The starting design is a 64-residue minibinder whose β-strands lie against a DUF306 domain-containing protein from Sphingomonadales. Nothing here is measured in a laboratory: the structures are predicted, and each effect is judged from the computed interface.

Target sequence: MRTALSLFAFFALSACAGSGIPRIGLGDFSALNVNGAPVTGDRPLTLRLEKEGRASGHGGCNSFSTSYTLESGERITFGPIASTRMACAPEVMEQETRYFAILSAAESYSVYGSGSLSIIAADGRAIRFRR

Starting design: DIRLWDIRFYYNRRYGRYEITFKFRYRNRYYFGLLIIDRRGRRYLVLWYYDRRRRQWYYYGYAN

Folding the sequences together gives this model.
């Protein structure tokens, strides 16, 4: 008794253009930890988010610059990291490597309360920041 | 075969370690290497690559 309504035009779901405003703001952040490890060394690990998708900061040994892109669903990605090429204490350089690796693999962010930010890599490693 | 050039050796007396920098070309891209050999013989290698269009050195990776 069910005639085949195989003539169903599958409705193309128009993508709802979400009007989500990114919860991440511009400005300066300092890392509290890198994947749970406390920040070591005399220099803070920093990230500055600027207009037009520009980002910069310090990895503990080298200064760096990169680009970032925000997408819906609290997604963030970073471009290639340009940096200075200095040598520092081994533990500082190892920390910088992990910091850059997490930024390079970032896929999402979380914002908490007054100024806390996490940048989260696809594999679950994260950097926790404060303003 | 990968040829290294601009090889510089520096012994850092403060840290008791060798710091060696060098350049090489691989698949038409230029790289800069920093090799650190600490007093225990542990090795840390960091690489950067050069982007000619942007005229900048970009962080490539780390190995030990």
């Amino acid at each position: 008794m069910r005639t085949a309504l195989s003539l169903f035009a599958f409705f193309a779901l128009s993508a709802c253009a979400g009007s989500g405003i990114p919860r991440i703001g511009l400005g300066d952040f300092s890392a509290l930890n890198v994947n749970g490890a406390p920040v070591t060394g005399d220099r803070p690990l920093t990230l500055r988010l600027e207009k037009e998708g520009r980002a910069s900061g310090h990895g503990g040994c080298n200064s760096f610059s990169t680009s970032y892109t925000l997408e819906s669903g609290e997604r963030i990605t970073f471009g290639p990291i340009a940096s200075t090429r200095m040598a520092c204490a081994p533990e500082v350089m190892e920390q910088e490597t992990r910091y850059f690796a997490i930024l390079s693999a970032a896929e999402s962010y979380s914002v908490y309360g007054s100024g806390s930010l996490s940048i989260i890599a696809a594999d679950g490693r994260a950097i926790r920041f404060r303003r | 075969d990968i040829r290294l050039w601009d090889i510089r050796f520096y012994y850092n007396r403060r840290y008791g370690r060798y710091e060696i920098t060098f350049k090489f070309r691989y698949r038409n891209r230029y790289y800069f290497g920093l090799l650190i050999i600490d007093r225990r013989g542990r090795r840390y290698l960091v690489l950067w690559y050069y982007d000619r269009r942007r005229r900048q050195w970009y962080y490539y990776g780390y190995a030990n």

The binder's fifth strand runs along a target loop, with binder W57 and Y59 making backbone hydrogen bonds to target S83 and I81. Its other strands cover the loop's continuation through R85, A87 and C88, and reach a target helix bearing M93, E94 and T97. This design is the first incumbent, the best so far, against which a mutant is compared.

## Valines at 34 and 59

Binder L34 rests on target A87, while Y59, besides its backbone bond, hydrogen-bonds to T97 and touches F100. What do L34V and Y59V do?

The mutant ranks far lower, with no reliable pose. Valine suits strands, but may be too short to reach these partners.

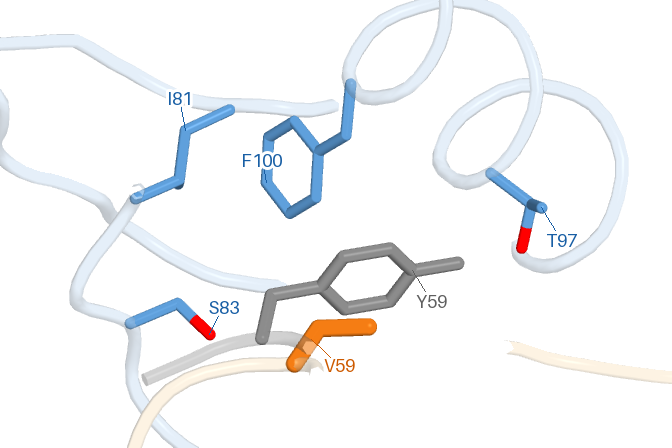
Y59V overlaid on the incumbent's pose near I81, T97 and F100, with the old side chain gray, the new orange and target residues blue. In every panel, a dashed line is a polar contact in that particular model; only those that persist from model to model count as bonds in the text.

## Positions 17, 44 and 59

Binder R17 hydrogen-bonds to the backbone of target C88, Y44 to E94, and Y59 to T97. How do R17F, Y44L and Y59W fare together?

They bring a large predicted loss and an uncertain placement. Each removes a side-chain hydrogen bond, but this mutant alone cannot say which matters.

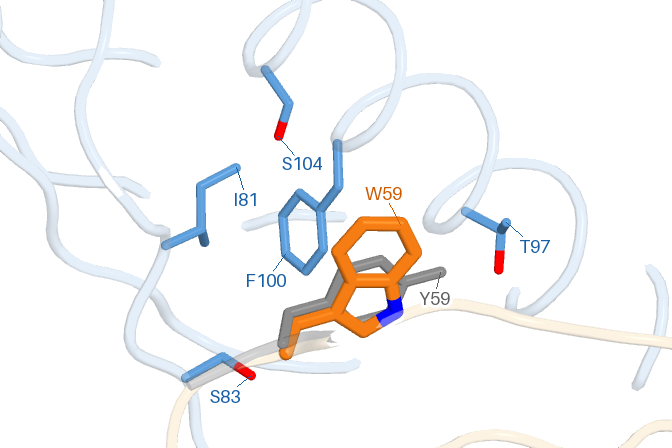
Y59W overlaid on the incumbent's pose near target I81, T97 and F100.

## Positions 17 and 32

What if R17L gives up the bond to target C88 while F32W enlarges the ring lying on target R85?

The pair is predicted to be strongly deleterious, and no dependable complex emerges. The lost bond or crowding by tryptophan could be responsible.

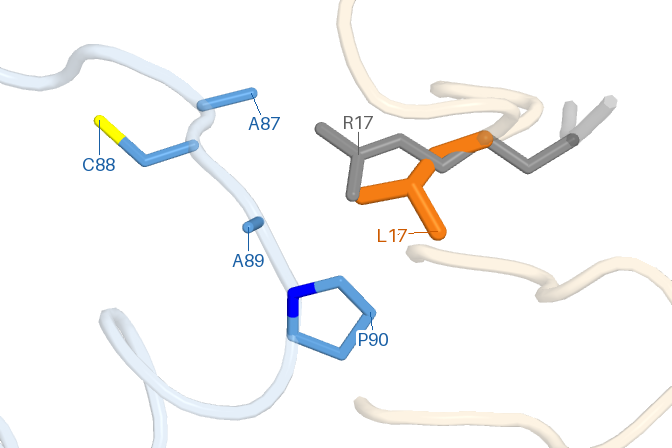
R17L overlaid on the incumbent's pose near target A87 to P90.

## Two tyrosines

Binder Y44 and Y59 offer their hydroxyls to target E94 and T97. What comes of Y44L and Y59W with R17 retained?

This mutant ranks higher and becomes the incumbent. L44 lies against M93 and E94, while W59 keeps the backbone bond to I81 and covers T97, F100 and A101. Broader nonpolar contact with the helix probably outweighs the lost hydrogen bonds, though the two mutations share the credit.

Elsewhere, binder R17 now merely touches C88, E19 meets A87, and I36 moves from M93 to P90. Since only R17F separates this mutant from the second, that mutation is predicted to be deleterious in this setting.

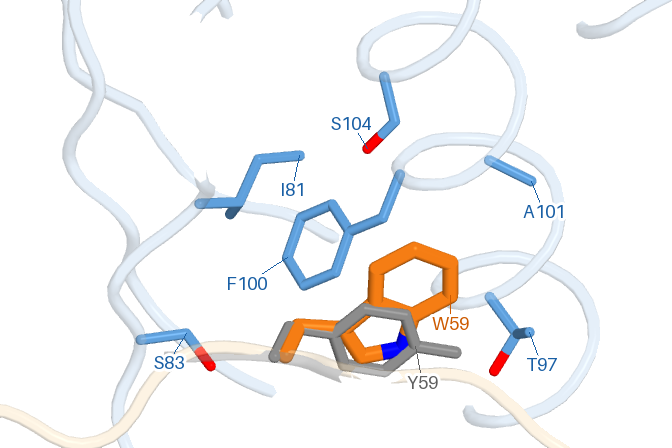
Y59W beside target I81, T97, F100 and A101.

## Positions 34, 36 and 48

Binder L34 touches target A87, I36 touches P90, and W48 lies on R85 while hydrogen-bonding to S83. What follows from L34Q, I36E and W48F?

The predicted loss is large, and the binder finds no convincing position. Phenylalanine lacks tryptophan's hydrogen-bond donor, and glutamate may be poorly suited to proline's nonpolar ring.

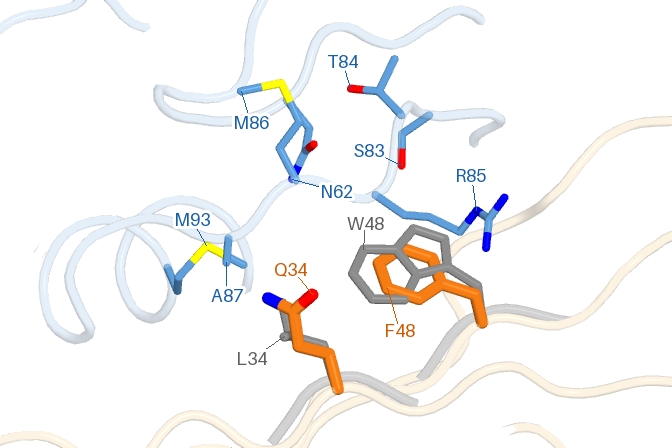
W48F and L34Q overlaid on the incumbent's pose near target S83, R85 and A87.

## Three aromatic residues

Binder W48 meets target S83 and R85, Y58 covers P80 to A82, and W59 spans I81 and the helix. What is the effect of W48Q, Y58F and W59H?

The mutant falls far below the incumbent, its pose unresolved. Shrinking both tryptophans plausibly costs more than removing a hydroxyl at 58.

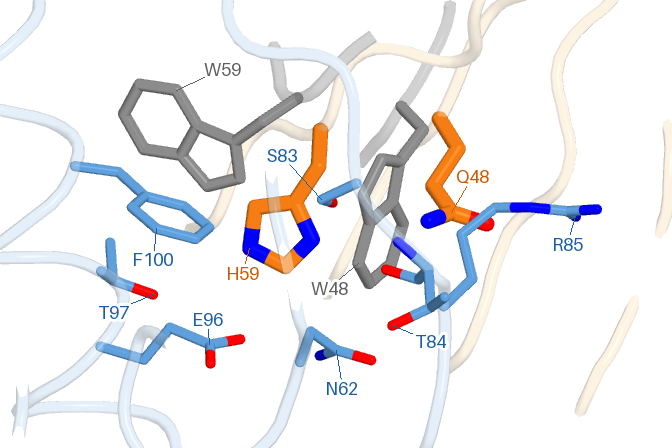
W59H and W48Q overlaid on the incumbent's pose near target S83, R85, T97 and F100.

## Neighbours on the second strand

Binder G16 has no steady partner, and R17 touches target C88. How does the design respond to G16R and R17F?

It ranks much lower, without a trustworthy pose. Glycine may permit a backbone shape that arginine resists, although R17F could account for the loss by itself.

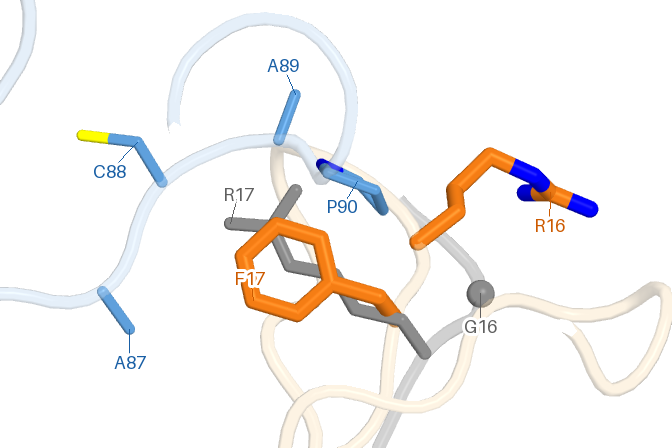
R17F and G16R overlaid on the incumbent's pose near target A87 to P90.

## Rearranging charges

In the incumbent, binder R42 forms a salt bridge with target E94, R17 touches C88, and W59 covers T97, F100 and A101. What about R17F, R42D and W59K?

They are predicted to be highly deleterious, leaving the docking in doubt. Aspartate may repel E94, and lysine cannot supply a broad ring against the helix.

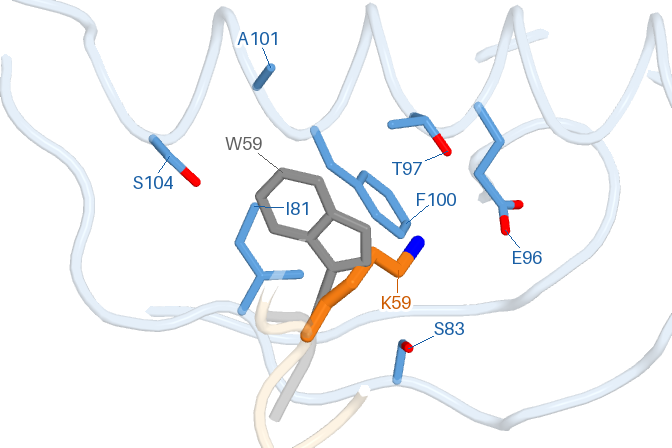
W59K overlaid on the incumbent's pose near target T97, F100 and A101.

## Positions 19, 32 and 62

Binder E19 touches target A87, F32 touches R85, and Y62 touches T97. Where do E19Y, F32L and Y62F rank?

They rank far lower. Each new side chain keeps its predecessor's partner, and W59 adds packing on I81, but R17 leaves C88 and the R42 salt bridge disappears. These modest shifts do not readily explain so large a drop.

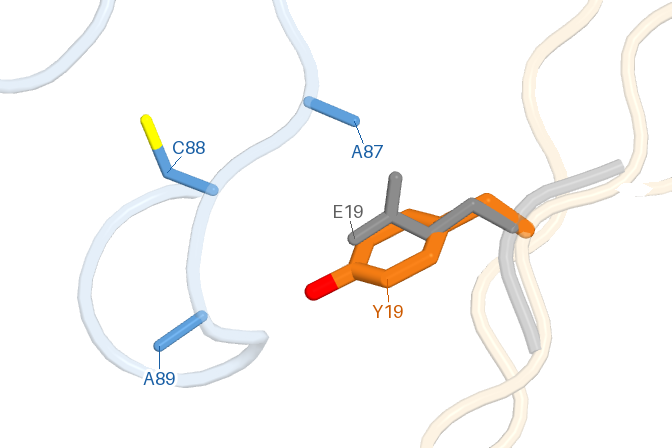
E19Y beside target A87, C88 and A89.

## Along the helix

Binder D38 only grazes target P90, whereas L44 rests on M93 and E94. What happens with D38Q and L44A?

The result is a large predicted loss, with no settled arrangement. Alanine probably leaves a gap against the helix, though D38Q may contribute.

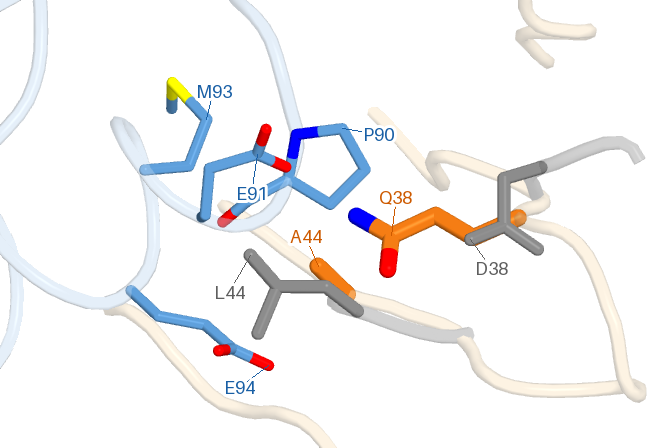
L44A and D38Q overlaid on the incumbent's pose near target P90, M93 and E94.

## Positions 32, 44 and 48

Binder F32 and W48 both touch target R85, W48 also bonds to S83, and L44 meets M93 and E94. What do F32Y, L44Y and W48L yield?

The mutant ranks much lower and cannot be placed reliably. Tyrosine at 44 was compatible with the starting pose, so suspicion falls more on F32Y or on W48L, which removes both ring and donor.

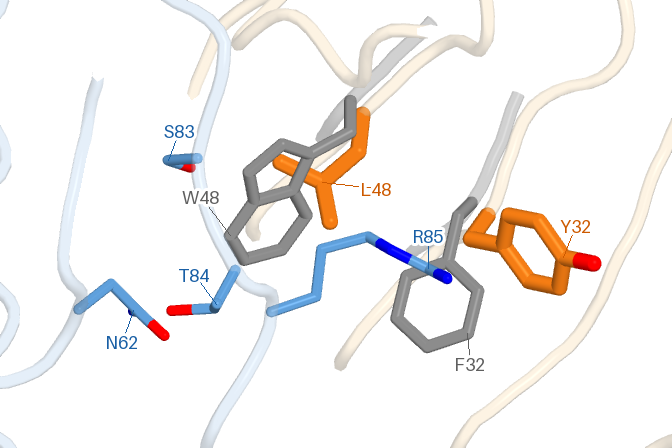
W48L and F32Y overlaid on the incumbent's pose near target S83 and R85.

## Positions 44 and 57

Binder W57 pairs with the backbone of target S83 and lies against R85, while L44 contacts M93 and E94. How do L44M and W57E compare?

They are predicted to be strongly deleterious, with no clear pose. Glutamate could in principle pair with arginine, but R85 may be better served by a flat ring. The methionine's share is unknown.

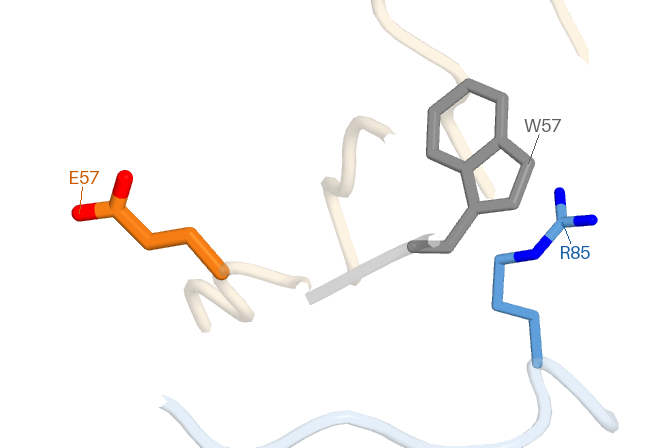
W57E overlaid on the incumbent's pose near target R85.

## Positions 36, 48 and 58

Binder I36 sits on target P90, W48 on S83 and R85, and Y58 on P80 to A82. What should we expect from I36Y, W48Y and Y58I?

The predicted loss is again large, and the placement doubtful. Tyrosine at 48 has a ring and a donor, but perhaps in the wrong geometry; either companion mutation could also disturb the fit.

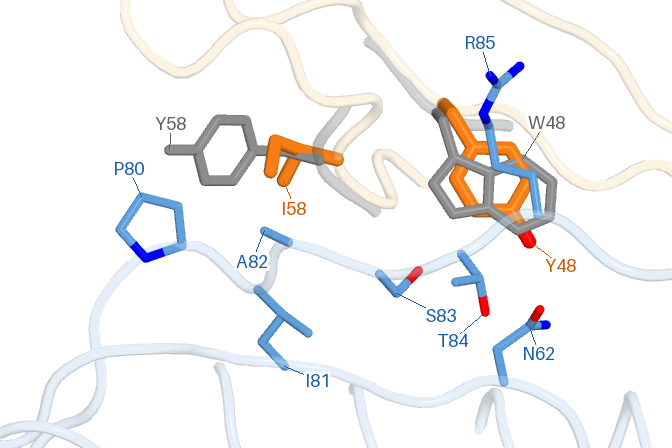
W48Y and Y58I overlaid on the incumbent's pose near target P80 to R85.

## Positions 17, 32 and 34

Binder R17 touches target C88, F32 touches R85, and L34 touches A87. What do R17F, F32L and L34K do together?

They produce a large predicted gain, and this mutant becomes the incumbent. F17 spreads over A87, C88, A89 and P90, L32 stays on R85, and K34 lies against M86. Binder Y15 gains A89, I36 regains M93, and W48 adds a hydrogen bond to the T84 backbone, although the R42 salt bridge is lost.

Both R17F and F32L have appeared in lower-ranking mutants, so context seems decisive. Perhaps the changes at 32 and 34 let the loop settle under the new ring, but no single mutation can claim the gain.

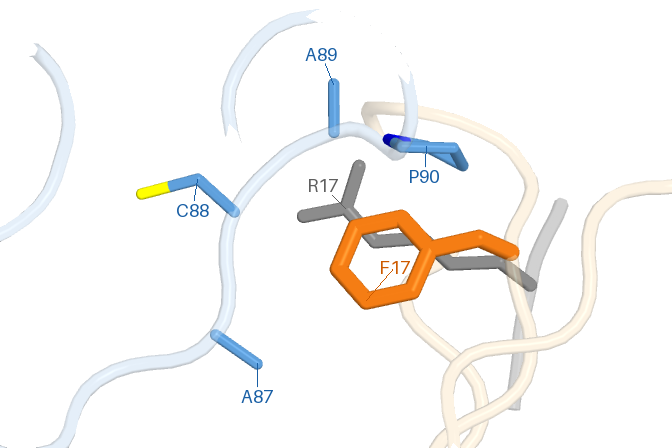
R17F beside target A87, C88, A89 and P90.

## Positions 17 and 49

Binder F17 covers target A87 to P90, and Y49 just brushes P80. What is the effect of F17L and Y49F?

The mutant ranks lower. L17 reaches only P90, and F49 has no steady partner. Binder Y15 extends onto A87 and C88, and K34 trades M86 for a bond to the R85 backbone, while I36 loses P90 and W48 loses T84. Leucine probably covers this stretch less well than a ring.

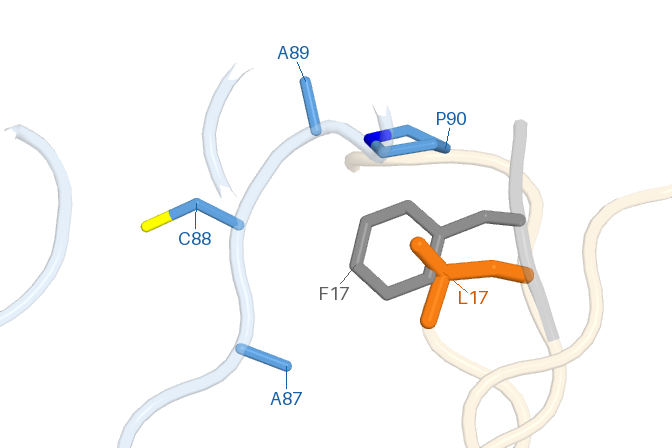
F17L beside target A87 to P90.

## Positions 15, 17 and 58

Binder Y15 touches target A89, F17 covers A87 to P90, and Y58 covers P80 to A82. How do Y15F, F17Y and Y58D fare?

They are predicted to be strongly deleterious. F15 keeps A89, Y17 loses A87 but hydrogen-bonds to the C88 backbone, and K34 bonds to the R85 backbone. D58 retains only P80, so lost coverage of I81 and A82 is a likely cause that the new bonds do not offset.

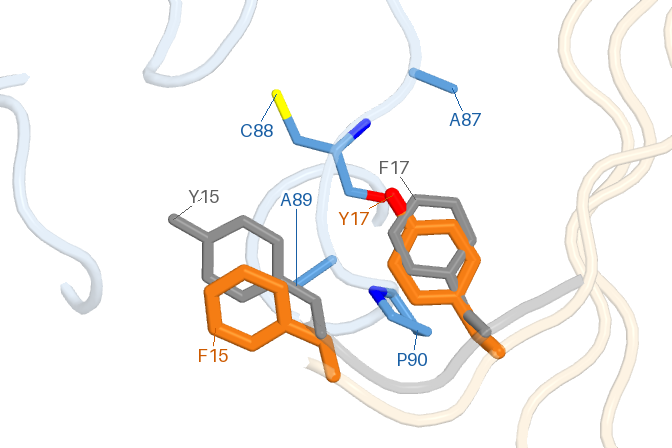
F17Y and Y15F beside target A87 to P90.

## What the target asks of a binder

The best design carries R17F, F32L, L34K, Y44L and Y59W. It ranks far higher than the start, and its interface is predicted with confidence.

Final design: DIRLWDIRFYYNRRYGFYEITFKFRYRNRYYLGKLIIDRRGRRLLVLWYYDRRRRQWYWYGYAN

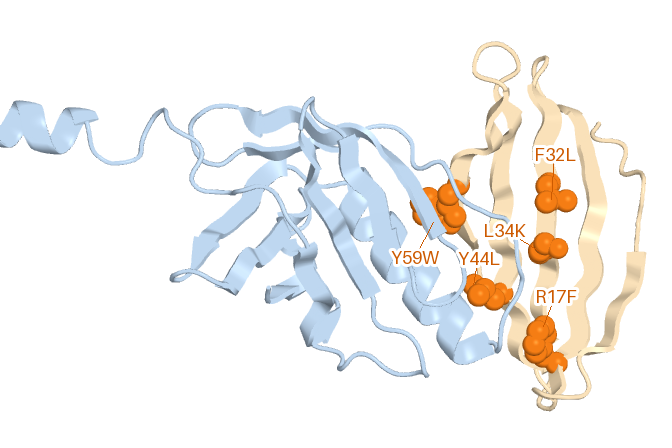
The final complex, with the target pale blue, the binder pale orange and side chains that differ from the start as orange spheres.

The predictions favor a binder strand that pairs with the backbone of target I81 and S83 and carries large aromatic side chains: W57 against R85, Y58 over P80 to A82, and W59 against T97, F100 and A101. They also favor tryptophan at binder position 48, where it can both lie on R85 and hydrogen-bond to the loop.

Further along, the preference is for phenylalanine at 17 over target A87 to P90, provided it comes with L32 and K34, and for aliphatic I36 and L44 against the start of the helix.

The predictions argue against shrinking or charging the aromatic residues at 48, 57, 58 and 59, and against giving up broad packing for an extra hydrogen bond. Because every mutant combines mutations, these preferences are firmer for the combinations than for any one residue.